# Mutating a nanobody against an actinomycete sulfurtransferase

The starting design was a nanobody that sat on a largely helical, hydrophobic face of a sulfurtransferase from Actinomycetes. Every structure and every effect on binding here is a computed estimate, presumably reasonable but never measured.

Target sequence: MGADALERVAVVVDARAPERFRGEAEPVDPVAGHVPGAVNVDTARNLDNHGHFRGAAELRELYAGVGATEGADVAAYCGSGVTATHDILAMEVAGIHSALFASSWSGWVADPEHPVERG

Starting nanobody: QVQLQESGGGLVQAGGSLRLSCAASGNTSGINVMGWYRQAPGKEREFVAGILDGLLIYADSVKGRFTISRDNAKNTVYLQMNSLKPEDTAVYYCAALSSLTLRWYWGQGTQVTVSS

This is the structural model for those sequences.
Amino acid sequence: MGADALERVAVVVDARAPERFRGEAEPVDPVAGHVPGAVNVDTARNLDNHGHFRGAAELRELYAGVGATEGADVAAYCGSGVTATHDILAMEVAGIHSALFASSWSGWVADPEHPVERG
Amino acid sequence: QVQLQESGGGLVQAGGSLRLSCAASGNTSGINVMGWYRQAPGKEREFVAGILDGLLIYADSVKGRFTISRDNAKNTVYLQMNSLKPEDTAVYYCAALSSLTLRWYWGQGTQVTVSS
Repeated sequence: MGADALERVAVVVDARAPERFRGEAEPVDPVAGHVPGAVNVDTARNLDNHGHFRGAAELRELYAGVGATEGADVAAYCGSGVTATHDILAMEVAGIHSALFASSWSGWVADPEHPVERG
Repeated sequence: QVQLQESGGGLVQAGGSLRLSCAASGNTSGINVMGWYRQAPGKEREFVAGILDGLLIYADSVKGRFTISRDNAKNTVYLQMNSLKPEDTAVYYCAALSSLTLRWYWGQGTQVTVSS
């Protein structure tokens, strides 16, 4: 799924660290922030205190809390695509079939006409 | 483009074991998730097990009975299925997710039939 397709998805999950999401730190790209309307689930939230993936019920509750439920049109993104696959896999375990995972934050901000949200 | 080829399916009695294999070929750089789904007749495809850069995850229905592993040198993922039950009967699909192409890739499936 390319950057323009993100605008058409009902739930967009930002898999990056919260400080990058809020626009408080941006060590990689020239523009800080997130895709307007996106929700943040960083990959650490998919893991328990021992570094293992949380169980399906726990992941389902986590993603339902941000509006990502079975049947919803969901996509995920991160800085480089790698971290987004973490959230996509967690959602699959929860029974959430994300449409196509999204492109990167870098891809979004490469078009200066794309809006940016912070906070 | 990535091709996935499953093998190891077959007929087995309840309580038995099978080992599925899935070899990935083609442009496999960027494949950081590999896993297994299954589809029983009349049901939707469901997640079974996955591996992301060494992190393992299982559906609740197979946890403790199935083990996923990956041989990175061979670009091959395995599913060891123990204590099989008739309800495990399904076509099992290998799946891979690329962080570079941002796409899921699917095998053609292999039939597993567990008789009582």

Numbering runs sequentially along each chain, not by an antibody scheme. The binder's V33, F47, L52 and I57 gathered around target L89, while L55 and I57 in CDR2 leaned on target F53. In CDR3, L97, S99, L102 and W104 covered target G81, V82, T85, I88, E92 and A102. Hydrogen bonds ran from CDR1 N32 to target T85 and from framework Y37 to target E92, and framework E44 lay near the like-charged target E70.

## 1. L55->Y + L97->F

With L55->Y + L97->F, predicted affinity decreased sharply. The leucines had rested on target F53 and on target T85 and I88, respectively, but the mutant could not be placed reliably. Either ring may have been too bulky. The starting design remained the baseline.

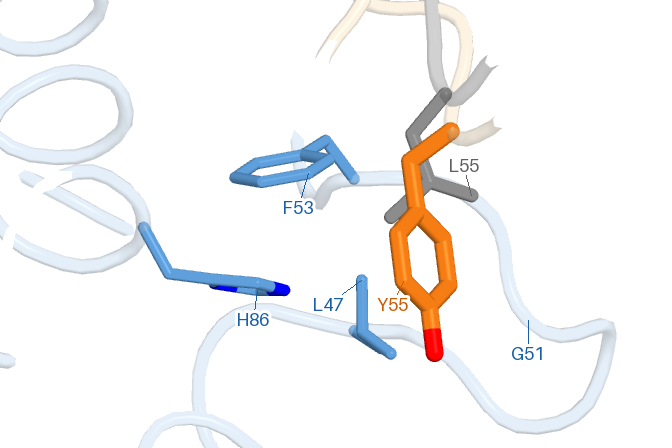
Binder L55->Y, with the old side chain gray, the new one orange, and target L47, G51, F53 and H86 blue. In every panel, a dashed line is a polar contact in that particular model; a bond that most other predictions lack is treated as absent in the text.

## 2. G30->S + S99->P

G30->S + S99->P decreased predicted affinity. Binder position 30 had no consistent contact in either form, while P99 kept target V82 and exchanged G81 for T85. Either mutation could have restricted its loop's backbone.

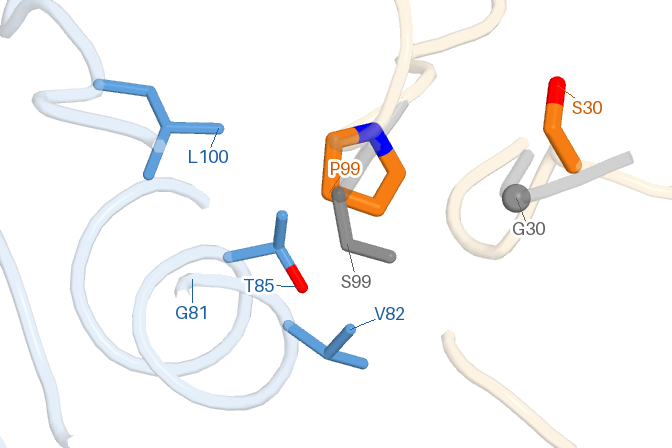
Binder G30->S + S99->P with target G81, V82, T85 and L100.

## 3. S99->D

Predicted affinity also decreased with S99->D alone. Aspartate stayed against target V82 but lost G81, and a carboxylate was plausibly costly to desolvate beside this uncharged patch.

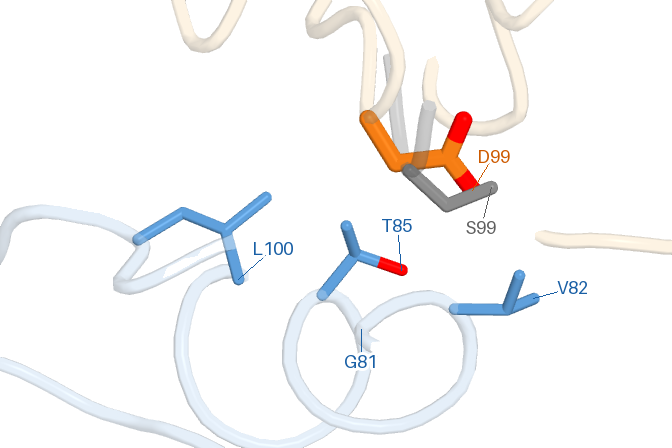
Binder S99->D with target G81, V82, T85 and L100.

## 4. L102->T

L102->T increased predicted affinity, and this mutant became the baseline. In CDR3, leucine had met only target A102, whereas threonine lay against both L100 and A102. The shorter side chain probably fitted this target loop better, although binder S99 loosened from target V82 and binder W104 from target I88.

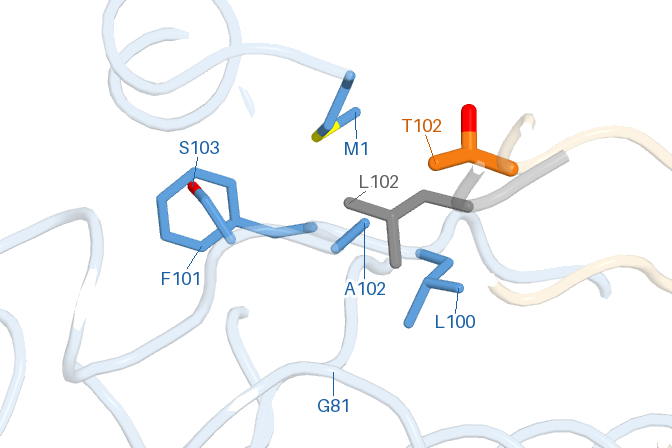
Binder L102->T with target L100, F101, A102 and S103.

## 5. G50->S + L55->Y

The CDR2 pair G50->S + L55->Y caused a large decrease in predicted affinity. Binder G50 had grazed target L89, binder L55 had covered target F53, and the mutant had no dependable pose. Both tyrosine mutants had now fared badly, which cast suspicion on Y55 without isolating it.

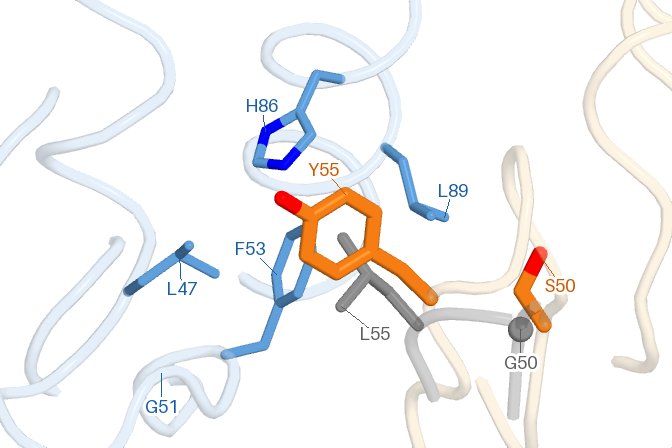
Binder G50->S + L55->Y with target L47, F53, H86 and L89.

## 6. V33->F + W104->F

For V33->F + W104->F, predicted affinity decreased steeply. The valine had sat on target L89 and the tryptophan against target E92. No convincing complex emerged, so crowding at the first site and lost surface at the second both remained possible.

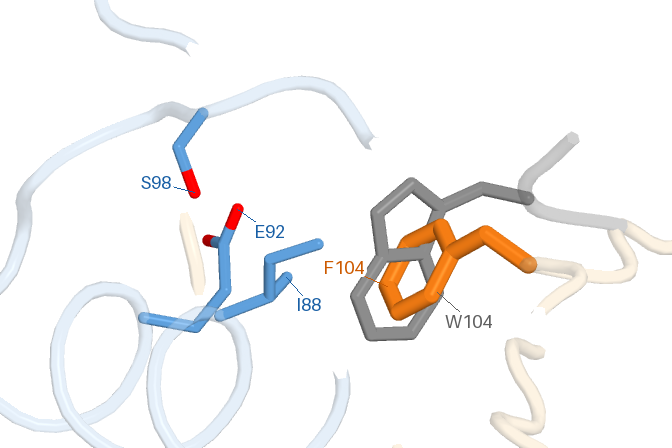
Binder W104->F with target I88, E92 and S98.

## 7. S98->F + S99->F

S98->F + S99->F greatly decreased predicted affinity. Binder F99 reached target V82, but F98 lost the serine's faint contact with target L100. Binder I57 came off target V93 and binder L97 off target I88, while framework D60 gained a hydrogen bond to the backbone of target A56. Such scattered changes suggested that the whole nanobody had shifted.

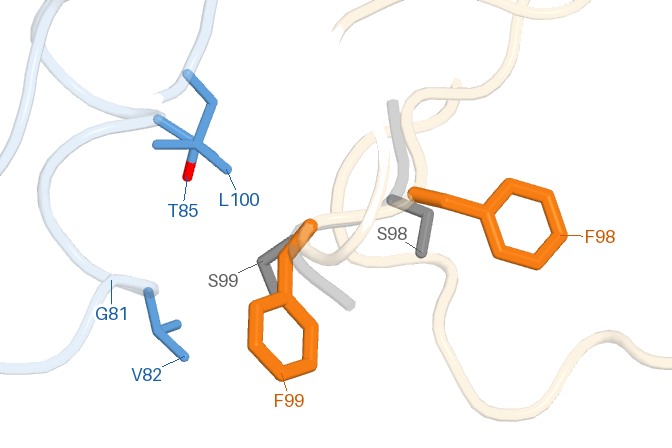
Binder S98->F + S99->F with target G81, V82, T85 and L100.

## 8. I51->P

A large decrease in predicted affinity followed I51->P. The isoleucine had only brushed target L89, yet the mutant's placement became uncertain. Proline removes a backbone hydrogen-bond donor and may have distorted the strand leading into the CDR2 loop.

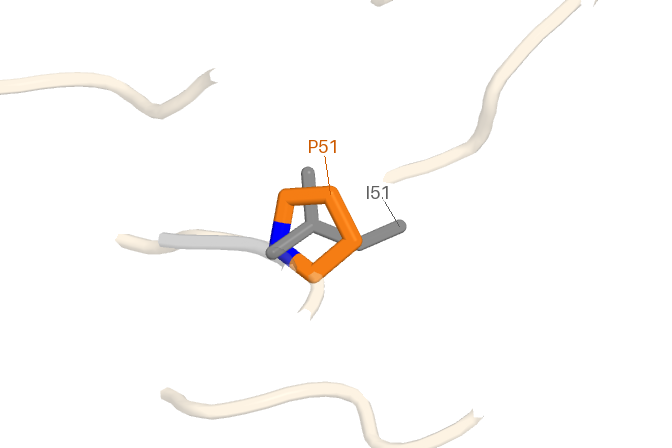
Binder I51->P, with no target residue near enough to draw.

## 9. L55->S + W104->K

Predicted affinity decreased heavily with L55->S + W104->K. Two hydrophobic side chains, previously against target F53 and E92 respectively, became polar, and no reliable pose remained. Lysine might have paired with the glutamate, but the loss of nonpolar surface presumably mattered more.

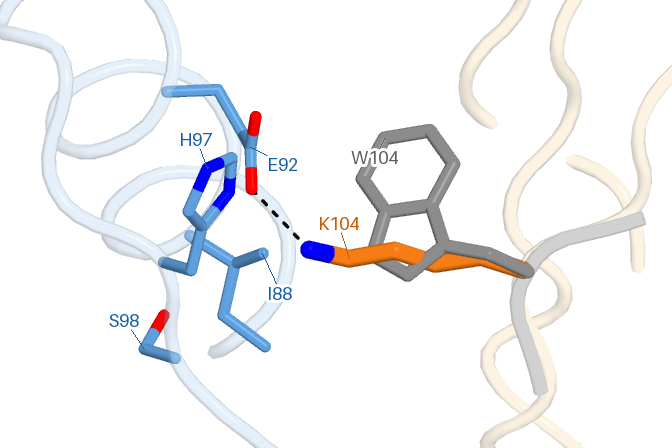
Binder W104->K with target I88, E92, H97 and S98.

## 10. I57->A

I57->A produced a large increase in predicted affinity and joined T102 in the baseline. Alanine kept target F53 and L89 but gave up V93, and binder N32 gained a hydrogen bond to the backbone of target V82. Trimming this side chain may have let the nanobody seat more comfortably.

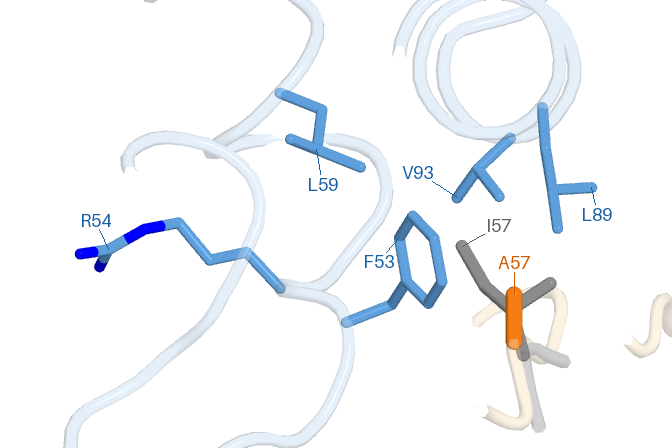
Binder I57->A with target F53, L59, L89 and V93.

## 11. N32->D + G50->D

With N32->D + G50->D, predicted affinity decreased sharply. Binder N32 had hydrogen-bonded to target T85 and V82, and binder G50 had skimmed target L89. The mutant could not be positioned with confidence. Aspartate cannot donate to a backbone carbonyl, and a charge beside leucine is hard to bury, so either mutation could have been responsible.

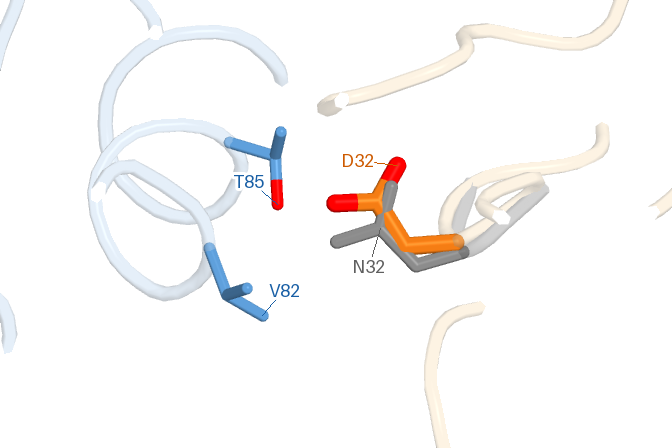
Binder N32->D, overlaid on the earlier design's pose, with target V82 and T85.

## 12. N32->H

N32->H left predicted affinity essentially unchanged and was not kept. Histidine lost both hydrogen bonds and rested on target V82, while binder V33 picked up target T85. Those bonds were apparently replaceable by packing.

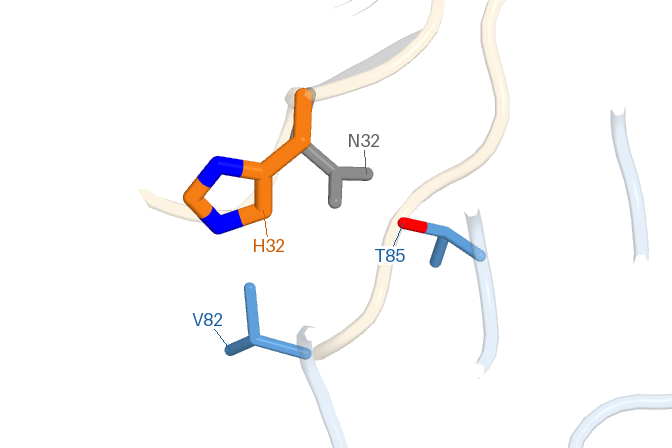
Binder N32->H with target V82 and T85.

## 13. A57->L

A57->L decreased predicted affinity. Leucine touched target F53, L89 and V93, just as isoleucine had. Both larger residues reached that valine and both trailed alanine, which supported the idea that space here was tight.

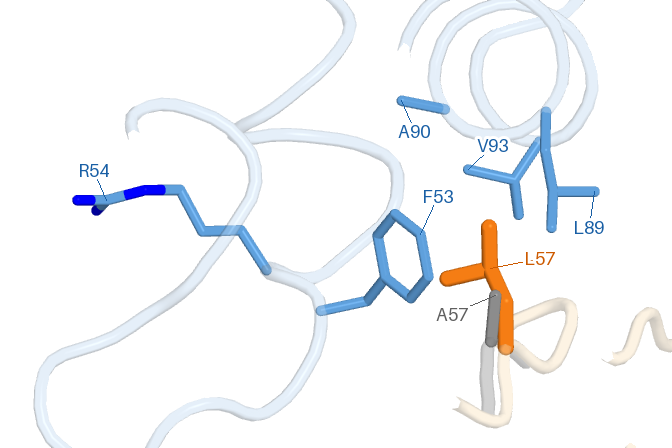
Binder A57->L with target F53, L89, A90 and V93.

## 14. Y58->H + S99->R

Predicted affinity held about level with Y58->H + S99->R, so the baseline stood. Histidine lost a glancing contact with target V93, and arginine, like serine, only skirted the patch around target V82. Binder N32 lost its bond to that valine's backbone and binder T102 left target A102, at no evident net cost.

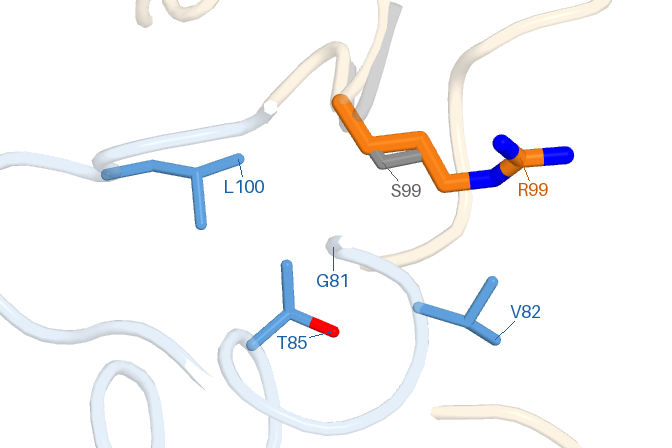
Binder S99->R with target G81, V82, T85 and L100.

## 15. S98->D

S98->D made no appreciable difference to predicted affinity and was not retained. A marginal contact with target L100 disappeared, as did the bond from binder N32 to target V82. The carboxylate probably stayed in solvent.

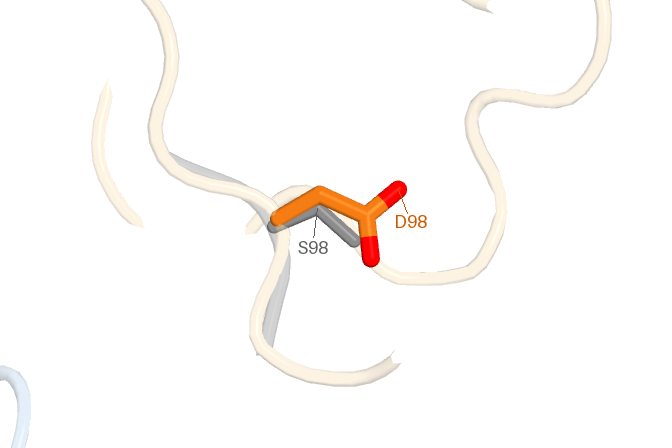
Binder S98->D, with no target residue near enough to draw.

## 16. L97->F + S99->Y

Predicted affinity increased with L97->F + S99->Y, and both mutations entered the baseline. Binder F97 kept target T85 and I88 and added L100, while binder Y99 settled on target V82. In CDR2, L52 gained packing on target T85 and L89, and the L56 backbone hydrogen-bonded to target H52. Binder N32, A57 and T102 lost their links to target V82, L89 and A102, respectively.

The rings plausibly filled out the hydrophobic surface, though neither could be credited alone. That F97 was accommodated here also pointed toward Y55 as the first mutant's difficulty.

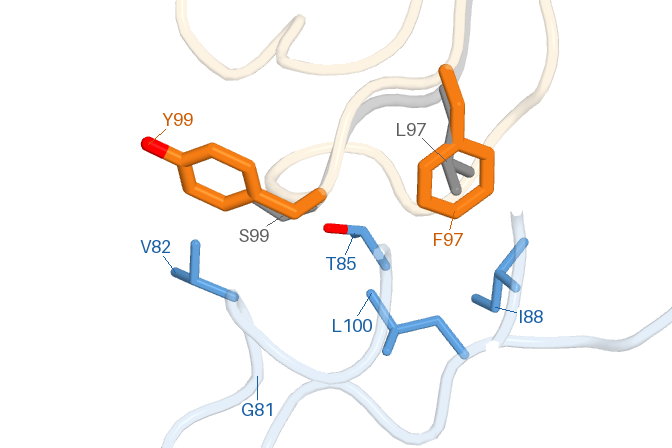
Binder L97->F + S99->Y with target V82, T85, I88 and L100.

## 17. G54->S

After G54->S, predicted affinity was much the same, and glycine stayed. Its slight contact with target H52 vanished, and binder L56 lost its packing on target H52 and its hydrogen bonds to target H52 and F53. These interactions therefore seemed to contribute little.

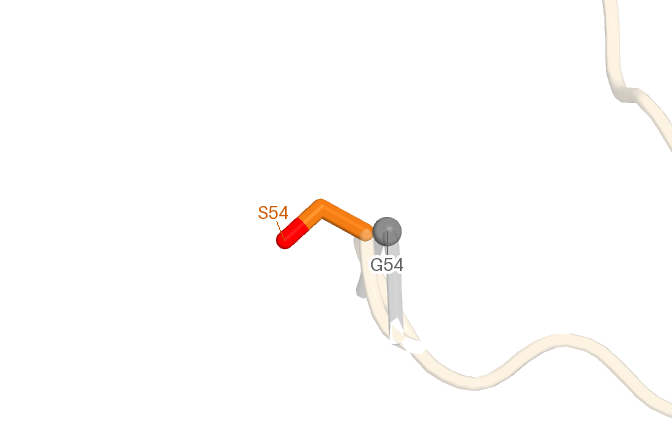
Binder G54->S, with no target residue near enough to draw.

## The final design and what the target wants

The best design carried I57->A + L97->F + S99->Y + L102->T, with a confidently modelled interface and a large increase in predicted affinity over the start.

Final nanobody: QVQLQESGGGLVQAGGSLRLSCAASGNTSGINVMGWYRQAPGKEREFVAGILDGLLAYADSVKGRFTISRDNAKNTVYLQMNSLKPEDTAVYYCAAFSYLTTRWYWGQGTQVTVSS

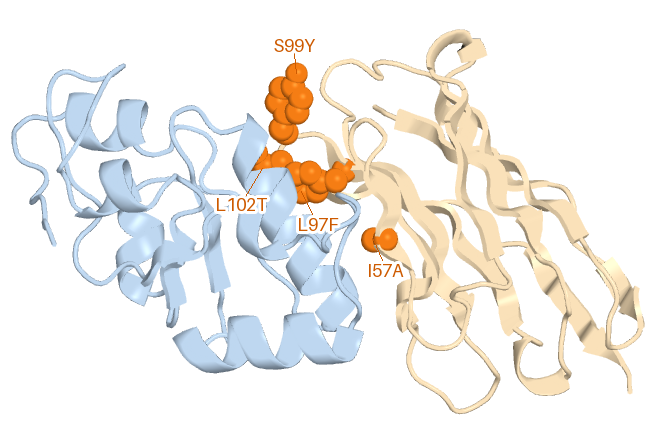
The final complex, with the target pale blue, the binder pale orange and side chains that differ from the start as orange spheres.

The predictions favored hydrophobic cover of target L89 and F53 by binder V33, F47, L52 and L55, with a small side chain at 57. In CDR3 they favored threonine at 102 against target L100, and the aromatic pair F97 and Y99 over target V82, T85, I88 and L100. Binder Y37 and W104 still held target E92, although neither was tested alone, and binder position 32 accepted asparagine or histidine.

On the binder, the predictions argued against bulk at 57, proline at 51 and aspartate at 99, though charge was tolerated as D98 or R99. Replacing V33, G50, L55 or W104, or placing phenylalanines at both 98 and 99, also looked risky, but that evidence came only from double mutants.